# Mutations in a minibinder designed against phosphoglycolate phosphatase

The target is a phosphoglycolate phosphatase from Bdellovibrionales, possibly a single domain of the protein.

Target sequence: MTNKKNLPLLIFDLDGTLIDSAADIHIALNLVLKKYNRAQVSLPTLITHIGDGLIKLVNDFFPEFELDSPELENLVNEFLDLYRDDYLTNHTSLYPGVYEFLSTYEGPKALVTNKNIHPTRRIFEHFKLDQLPWIDIIGGDSLPERKPSALPLLTVMQKIGYAPENTWMIGDGRPDMKSAIAAGCKKAAVHYGYSREDELAPYKPDLILQTFLDVKKLLG

Starting binder, 64 residues: MTETEMQELLRGADRQEILDVFFAIHRGASPEDREELEKILAAYIRTGNVDRAGRLMQEVKDRQ

The predicted pose of the binder on its target:
Amino acid sequence: MTNKKNLPLLIFDLDGTLIDSAADIHIALNLVLKKYNRAQVSLPTLITHIGDGLIKLVNDFFPEFELDSPELENLVNEFLDLYRDDYLTNHTSLYPGVYEFLSTYEGPKALVTNKNIHPTRRIFEHFKLDQLPWIDIIGGDSLPERKPSALPLLTVMQKIGYAPENTWMIGDGRPDMKSAIAAGCKKAAVHYGYSREDELAPYKPDLILQTFLDVKKLLG
Amino acid sequence: MTETEMQELLRGADRQEILDVFFAIHRGASPEDREELEKILAAYIRTGNVDRAGRLMQEVKDRQ
Repeated sequence: MTNKKNLPLLIFDLDGTLIDSAADIHIALNLVLKKYNRAQVSLPTLITHIGDGLIKLVNDFFPEFELDSPELENLVNEFLDLYRDDYLTNHTSLYPGVYEFLSTYEGPKALVTNKNIHPTRRIFEHFKLDQLPWIDIIGGDSLPERKPSALPLLTVMQKIGYAPENTWMIGDGRPDMKSAIAAGCKKAAVHYGYSREDELAPYKPDLILQTFLDVKKLLG
Repeated sequence: MTETEMQELLRGADRQEILDVFFAIHRGASPEDREELEKILAAYIRTGNVDRAGRLMQEVKDRQ
């Protein structure tokens, strides 16, 4: 029993929504690039590539390989090996107010991220988020389809019988907006994350979060 | 399995059991049929119409 009467289902993205993770991702990506004698990438450039999952992120910087190629698979595995304990949480922090809100929200909540489930669980353990009641924690490799597919959002809604009109997708990227549209639920666009405001505006978000604590506006 | 049998199965199922049936069919489906199955699930969540969901899910399964 994690929800209260009349409280909405809140579905959160991770990177750029709950956590500021770009610095650690940046370090790990540049180590892979250096190993293969590629030019280093600036943090601002890296940030524009976060949100579509690890395979897409690595492929953006090794575009000569096909998405299903063994070469790309090896690069992705090398990134994951580097992104373990030493590069996962060294410079990663929760945005202000995140833990306070999540630990006190009495309605149902879920995480839906395109980040792989294993590093997601490690980040959750690091911040004690795993100790909070979650309907589900869905990584980019947890289901046959990831955001922008509706499937992760529909899965959470079906598990607890929540209608789309009582469900919010809260995220900072195009995949979050598109998945919410496909699932028919409400959209909260995060402006403090990794996408520019003009990238999200065409999706007509139902609410704009200038800081994380603006999430309280969803509660009425 | 017939459409009627699928409908009877889903009428007796809880939310997780319906989701388990959905994923069993989804695993065997083409990319196009997966997209159709997701729309069927979205419509079921909106309407609660289990008999329509059962018929449409069985129609997709029969194409496997």

The site comprises a target helix, including Leu151, Leu154, Thr155, Met157, Gln158 and Lys159, and flanking loops that carry Leu143, Pro144, Glu145, Ser149 and Pro164. The binder meets it with helices 2 and 3.

Each step mutates the binder and compares it with the parent sequence, the best design up to that point. All structures, and all gains, losses and neutral effects, are computational estimates rather than measurements.

## Step 1: phenylalanine 23 to tryptophan, glutamate 38 to serine, isoleucine 45 to arginine

Computed binding goes down sharply, and no reliable complex emerges. In the parent sequence, Phe23 lies against the target's Leu143, Leu151 and Thr155, Glu38 hydrogen-bonds to Ser149, and Ile45 contacts Leu154, Met157, Gln158 and Pro164. A larger ring or a charge may disturb these mostly nonpolar contacts, but the effects cannot be separated.

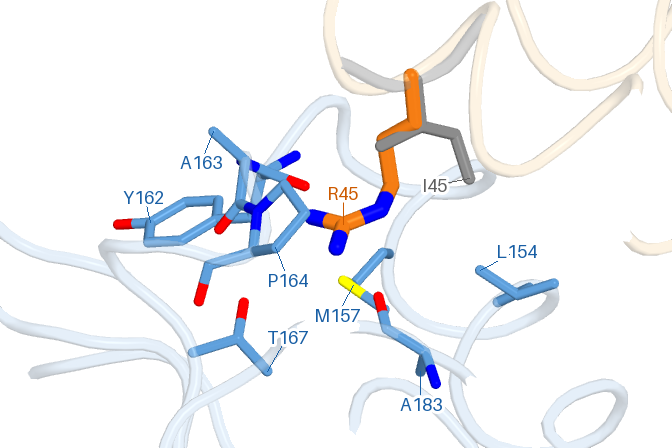
Isoleucine 45 to arginine, overlaid on the parent pose near Leu154, Met157 and Pro164, with the old side chain gray, the new one orange and target residues blue. Each close-up shows one of several predicted models, with close polar atoms joined by dashes; the discussion ignores those that don't recur across predictions.

## Step 2: arginine 15 to aspartate

The variant is a much poorer predicted binder. Arg15, on helix 2, lies along the target's Gln158, Ile160 and Gly161, and hydrogen-bonds to Gln158 and the Lys159 backbone. Short, negative aspartate may suit this helix end poorly, though the variant's placement is too uncertain to tell.

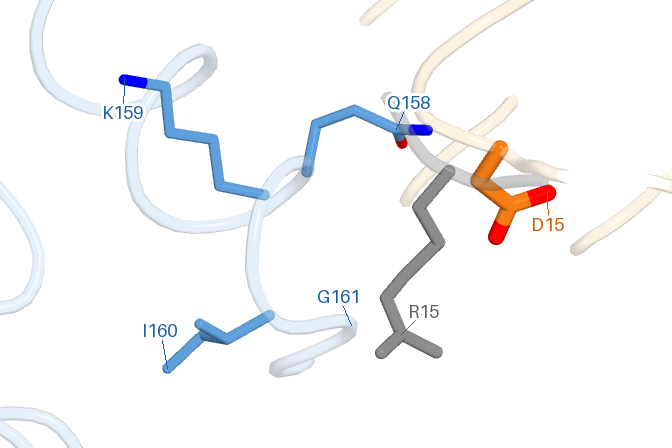
Arginine 15 to aspartate, overlaid on the parent pose beside target residues Gln158 to Gly161.

## Step 3: phenylalanine 23 to tyrosine

Computed binding is essentially unchanged, so the parent sequence stays. Tyr23 keeps contact with the target's Leu143 and hydrogen-bonds to Thr155, but no longer packs against Leu151 or Thr155. Binder His26 also leaves Pro144. The polar gain plausibly offsets the lost packing.

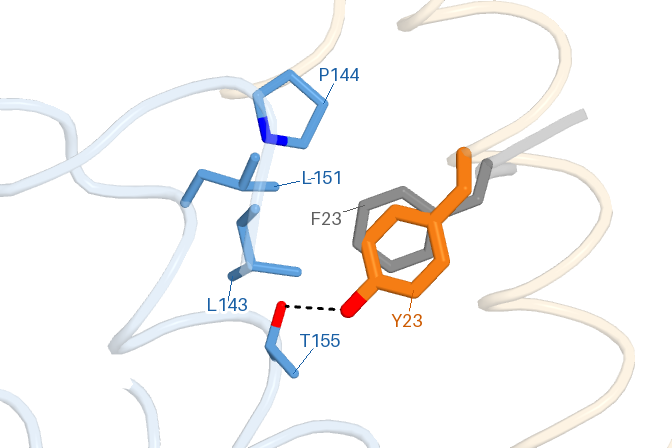
Phenylalanine 23 to tyrosine, with target Leu143, Leu151 and Thr155.

## Step 4: glutamate 38 to tryptophan, tyrosine 44 to threonine, arginine 46 to tryptophan

This combination is far inferior by the score and has no dependable docking position. On helix 3, the original Tyr44 and Arg46 only graze the target's Gln158 and Pro164, respectively, while Glu38 sits against Ser149 and Leu151. Tryptophan could crowd that spot, but no single cause is isolated.

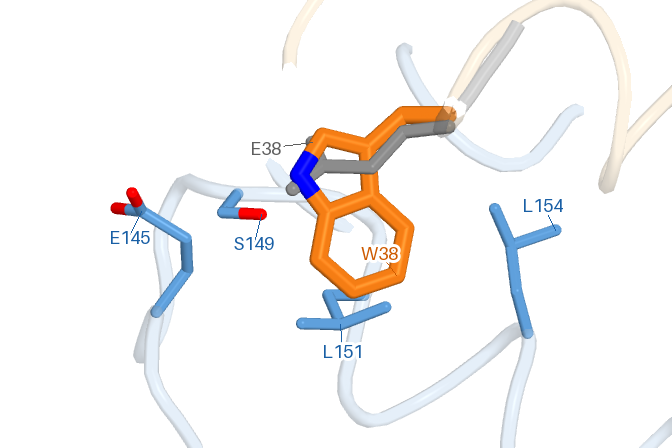
Glutamate 38 to tryptophan, overlaid on the parent pose near target Glu145, Ser149 and Leu151.

## Step 5: arginine 15 to glutamate, phenylalanine 23 to glycine, isoleucine 45 to tyrosine

The triple mutant is predicted to bind much worse, with its orientation unresolved. It reverses the charge beside the target's Gln158, removes the ring covering Leu143 and Leu151, and adds bulk near Met157. Any of these could be responsible.

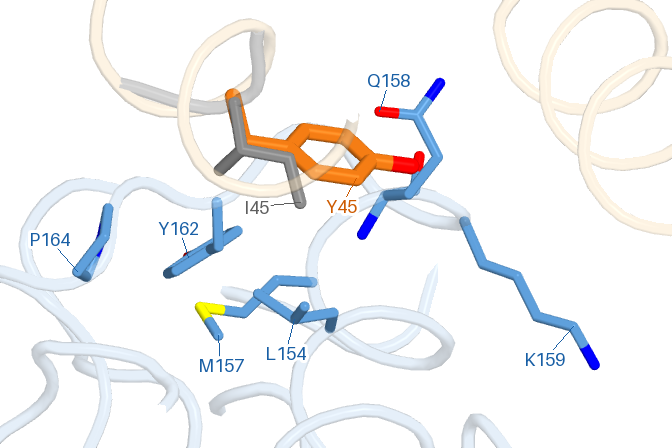
Isoleucine 45 to tyrosine, overlaid on the parent pose near target Leu154, Met157 and Pro164.

## Step 6: leucine 19 to serine

Computed binding falls steeply, and the binder cannot be placed with confidence. Leu19, on helix 2, rests against the target's Thr155, Gln158 and Lys159. These polar residues also present carbon surfaces, which leucine can cover and small, polar serine probably cannot.

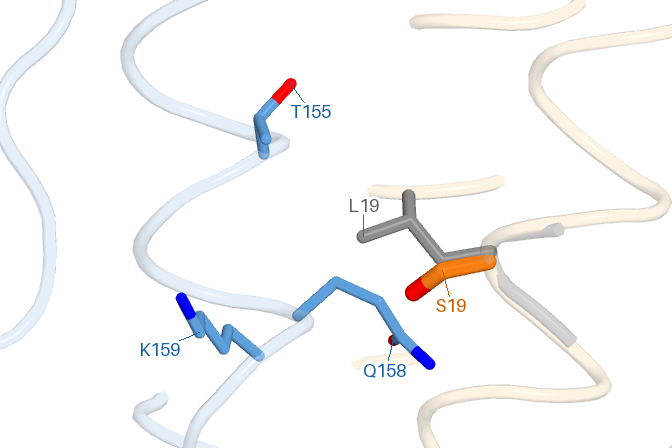
Leucine 19 to serine, with target Thr155, Gln158 and Lys159.

## Step 7: arginine 15 to isoleucine, phenylalanine 22 to tyrosine, tyrosine 44 to histidine

The result is a far poorer predicted binder without a trustworthy pose. Isoleucine lacks arginine's hydrogen-bonding side chain, and Tyr22 adds a hydroxyl where Phe22 meets the target's nonpolar Leu151. Position 44 is peripheral. Their individual effects remain unknown here.

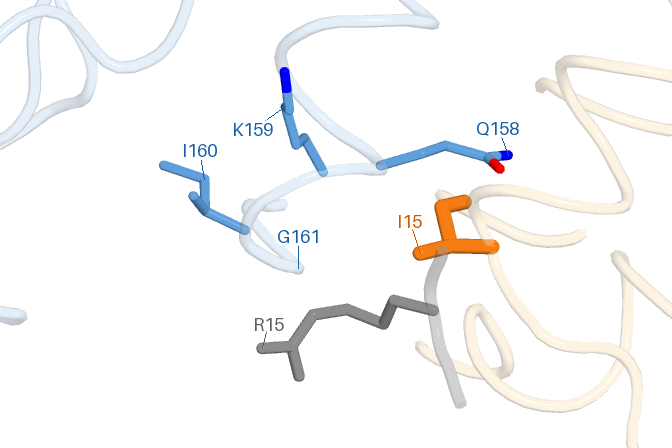
Arginine 15 to isoleucine, with target residues Gln158 to Gly161.

## Step 8: glutamine 16 to glutamate, arginine 34 to glutamine, leucine 41 to tryptophan

By the score, this variant is greatly inferior, and its docking is uncertain. Gln16 only brushes the target's Lys159, as Arg34 does Pro144 and Glu145, whereas Leu41 fits against Leu154. Crowding by tryptophan and loss of the positive charge near Glu145 are both possible explanations.

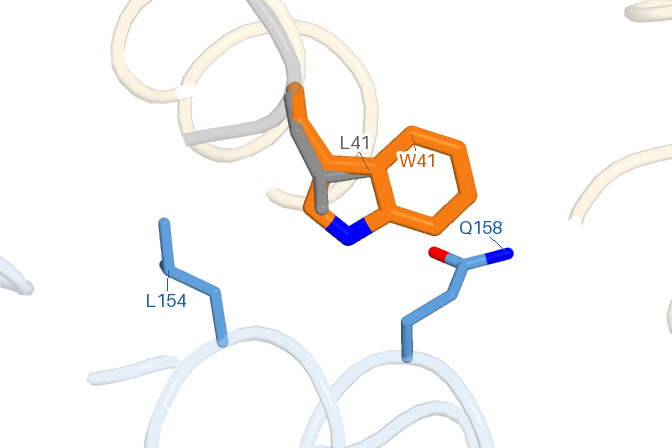
Leucine 41 to tryptophan, overlaid on the parent pose near target Leu154 and Gln158.

## Step 9: arginine 15 to tyrosine

Predicted binding is again much worse, and no credible complex forms. A broad aromatic ring may fit poorly where flexible arginine follows the end of the target helix. Since tyrosine is neutral, negative charge cannot explain every loss at this position.

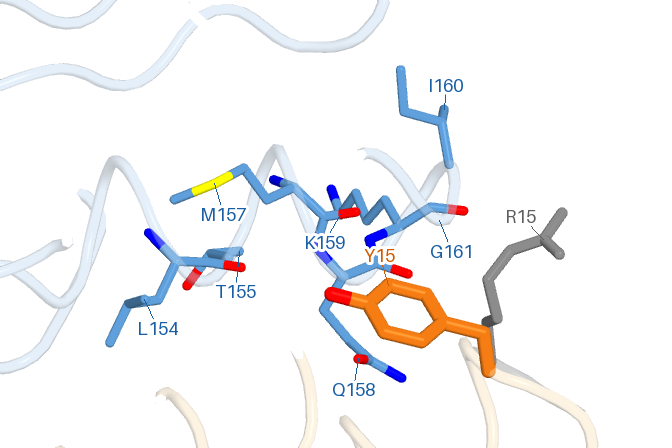
Arginine 15 to tyrosine, overlaid on the parent pose beside target residues Gln158 to Gly161.

## Step 10: tyrosine 44 to histidine

Computed binding goes up, and this variant becomes the parent sequence. His44 makes the same marginal contact with the target's Gln158 as tyrosine, while binder Glu38 loses its hydrogen bond to Ser149. The contacts do not explain the gain. It does suggest that the loss in step 7 involves the other two mutations.

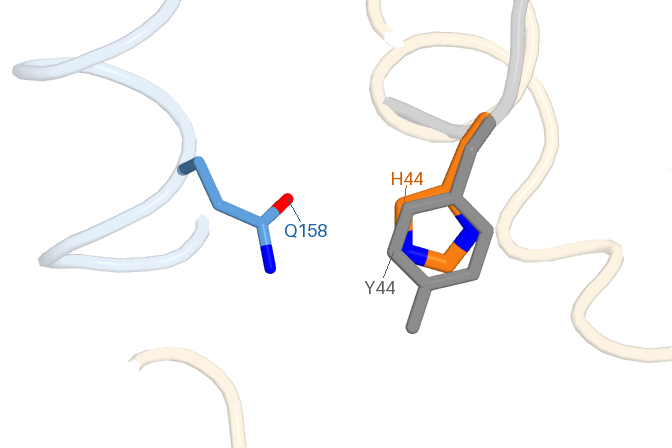
Tyrosine 44 to histidine, with target Gln158.

## Step 11: isoleucine 18 to glutamine, glutamate 38 to serine, alanine 42 to aspartate

The variant is predicted to bind far worse and finds no well-defined position. Ile18 has only slight contact with the target's Gln158. Ser38 removes a negative charge near Glu145, but Asp42 introduces one where alanine meets hydrophobic Leu154. Burying that charge could be costly, although it is not tested alone.

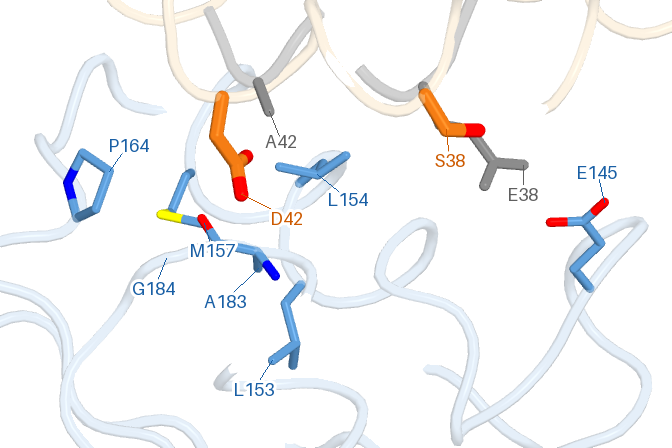
Glutamate 38 to serine and alanine 42 to aspartate, overlaid on the parent pose near target Glu145, Leu154 and Met157.

## Step 12: phenylalanine 23 to histidine

This mutation gives a poorer predicted binder. His23 packs against and hydrogen-bonds to the target's Thr155 but gives up both Leu143 and Leu151. Binder His26 moves from Pro144 to Leu151, and Arg34 gains a salt bridge with Glu145. These apparently do not compensate: tyrosine, which keeps Leu143, is tolerated where the smaller, more polar ring is not.

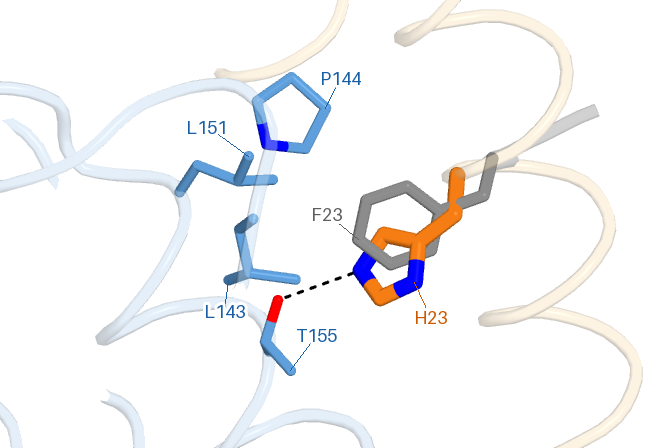
Phenylalanine 23 to histidine, with target Leu143, Leu151 and Thr155.

## Step 13: arginine 34 to asparagine

Computed binding drops heavily, leaving the pose in doubt. Arg34, on helix 3, makes only glancing contact with the target's Glu145. Opposite charges attract without close packing, however, so short, neutral asparagine may forfeit more than that contact suggests.

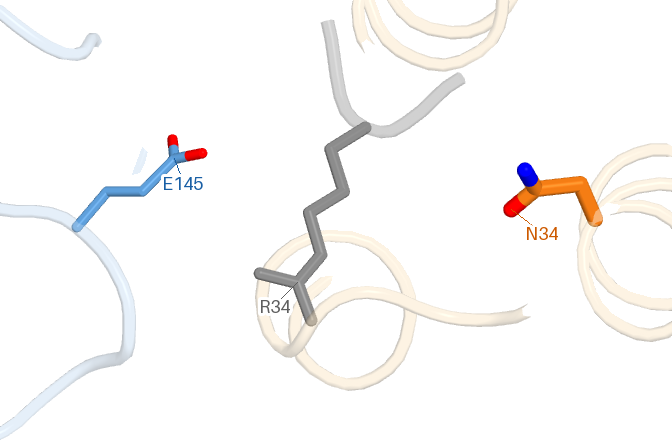
Arginine 34 to asparagine, overlaid on the parent pose near target Glu145.

## Step 14: phenylalanine 23 to histidine, histidine 44 to tyrosine, alanine 53 to methionine

Together these are far inferior by the score. His23 again trades the target's two leucines for Thr155, Tyr44 reverses an earlier gain, and Met53 makes no lasting target contact. Binder Phe22, Leu41 and Ile45 lose Leu151, Gln158 and Met157, respectively. Two individually unfavorable mutations may be compounding, with methionine's share unknown.

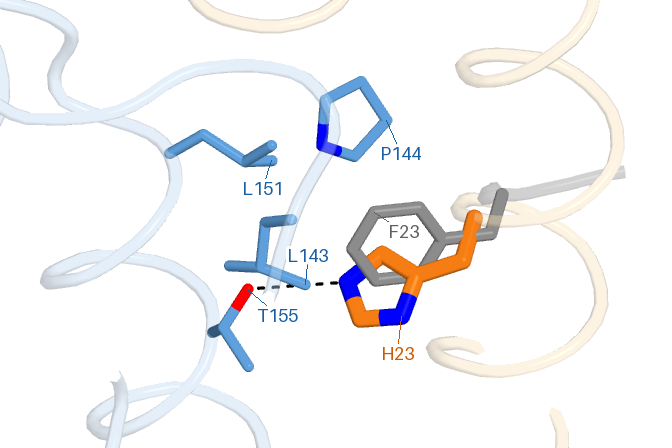
Phenylalanine 23 to histidine in the triple mutant, with target Leu143, Leu151 and Thr155.

## Step 15: alanine 53 to leucine

The variant is predicted to bind worse. Position 53, on helix 4, has no consistent target contact with either side chain. Binder Arg34 and Arg46 gain salt bridges to the target's Glu145 and Glu165, but Phe22 leaves Leu151 and Leu41 leaves Gln158. The added bulk may shift the binder's helices at the expense of packing.

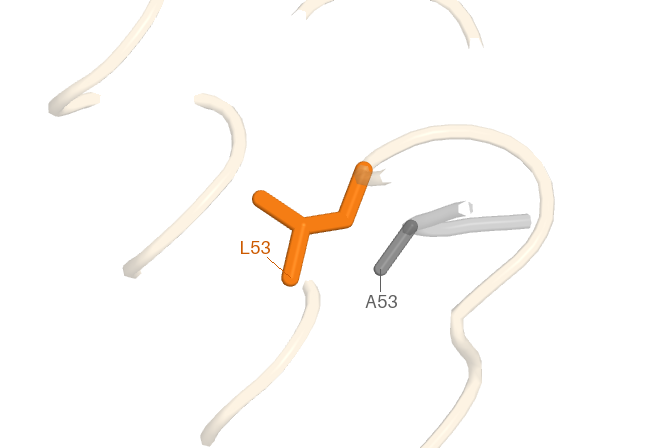
Alanine 53 to leucine, with no target residue close enough to be drawn.

## Step 16: arginine 15 to proline, histidine 26 to tyrosine, glutamate 38 to asparagine

This variant is a better predicted binder and replaces the parent sequence. Pro15 retains the backbone hydrogen bond to the target's Gln158 and packs against Lys159, so arginine is not indispensable. Tyr26 extends histidine's Pro144 contact to Glu145 and Leu151. Asn38 moves from Leu151 to Leu154 and removes the like charge beside Glu145, which now forms a salt bridge with binder Arg34. Binder Phe23 also gains Pro144. Broader packing and reduced repulsion may both help, but no one mutation can be credited.

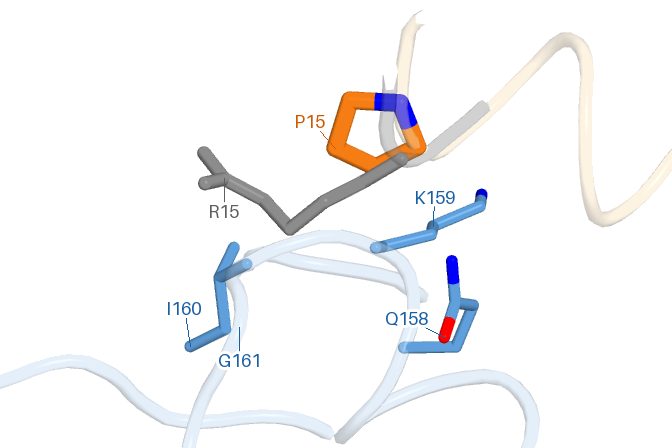
Arginine 15 to proline, with target residues Gln158 to Gly161.

## Step 17: leucine 19 to lysine

Computed binding goes down by a large margin. Lys19 holds none of leucine's contacts with the target's Thr155, Gln158 and Lys159. Binder Pro15 loses its hydrogen bond and Phe22 leaves Leu151, although Tyr26 gains a hydrogen bond to Glu145. Lys159 may repel the new charge, but the serine result suggests a more general need for hydrophobic bulk.

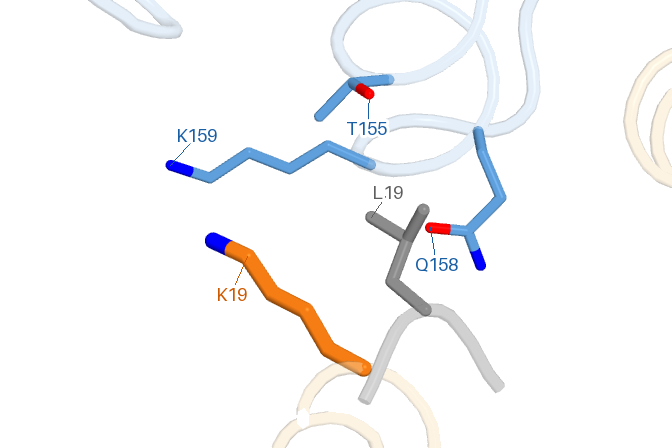
Leucine 19 to lysine, with target Thr155, Gln158 and Lys159.

## Step 18: phenylalanine 22 to leucine

A much poorer predicted binder results. Leu22 does not maintain phenylalanine's contact with the target's Leu151, and binder Pro15 and Leu41 lose their interactions with Gln158. New hydrogen bonds from Arg34 and Asn38 to the target loop do not rescue it. Hydrophobicity alone seems insufficient without the ring's reach.

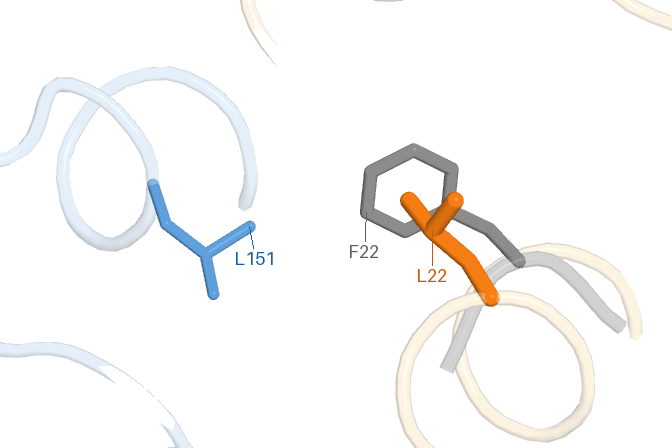
Phenylalanine 22 to leucine, with target Leu151.

## The final design and what the target favors

The best design is the step 16 variant, carrying Pro15, Tyr26, Asn38 and His44. It is predicted to bind far better than the starting binder, with a confidently modelled interface.

Final sequence: MTETEMQELLRGADPQEILDVFFAIYRGASPEDREELNKILAAHIRTGNVDRAGRLMQEVKDRQ

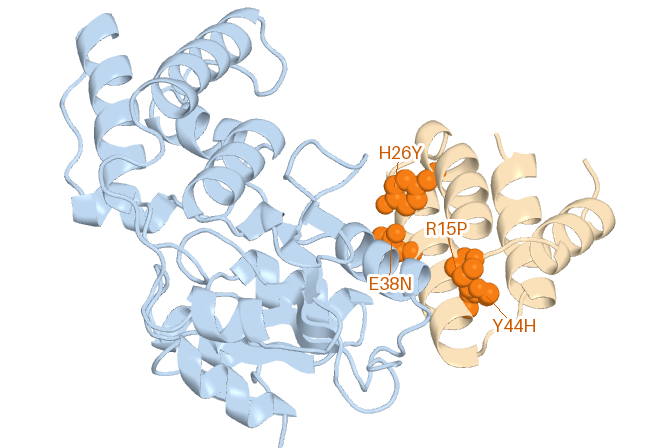
The final complex, with the target pale blue, the binder pale orange and side chains that differ from the start as orange spheres.

The predictions favor hydrophobic coverage of the target helix and adjoining loop. On binder helix 2, that means leucine at 19 against the target's Thr155, Gln158 and Lys159, phenylalanine at 22 against Leu151, and phenylalanine or tyrosine at 23 reaching Leu143. On helix 3, Leu41, Ala42 and Ile45 cover the target's Leu154, though these positions are varied only in combinations.

Around this core, the predictions favor Arg34 opposite the target's Glu145, histidine over tyrosine at 44, and Pro15, Tyr26 and Asn38 as a set, with position 15 keeping its backbone hydrogen bond to Gln158. They disfavor aspartate or tyrosine at 15, polar or charged residues at 19, smaller side chains at 22 and 23, loss of the charge at 34, and extra bulk at 53. New polar contacts repeatedly fail to make up for lost hydrophobic packing.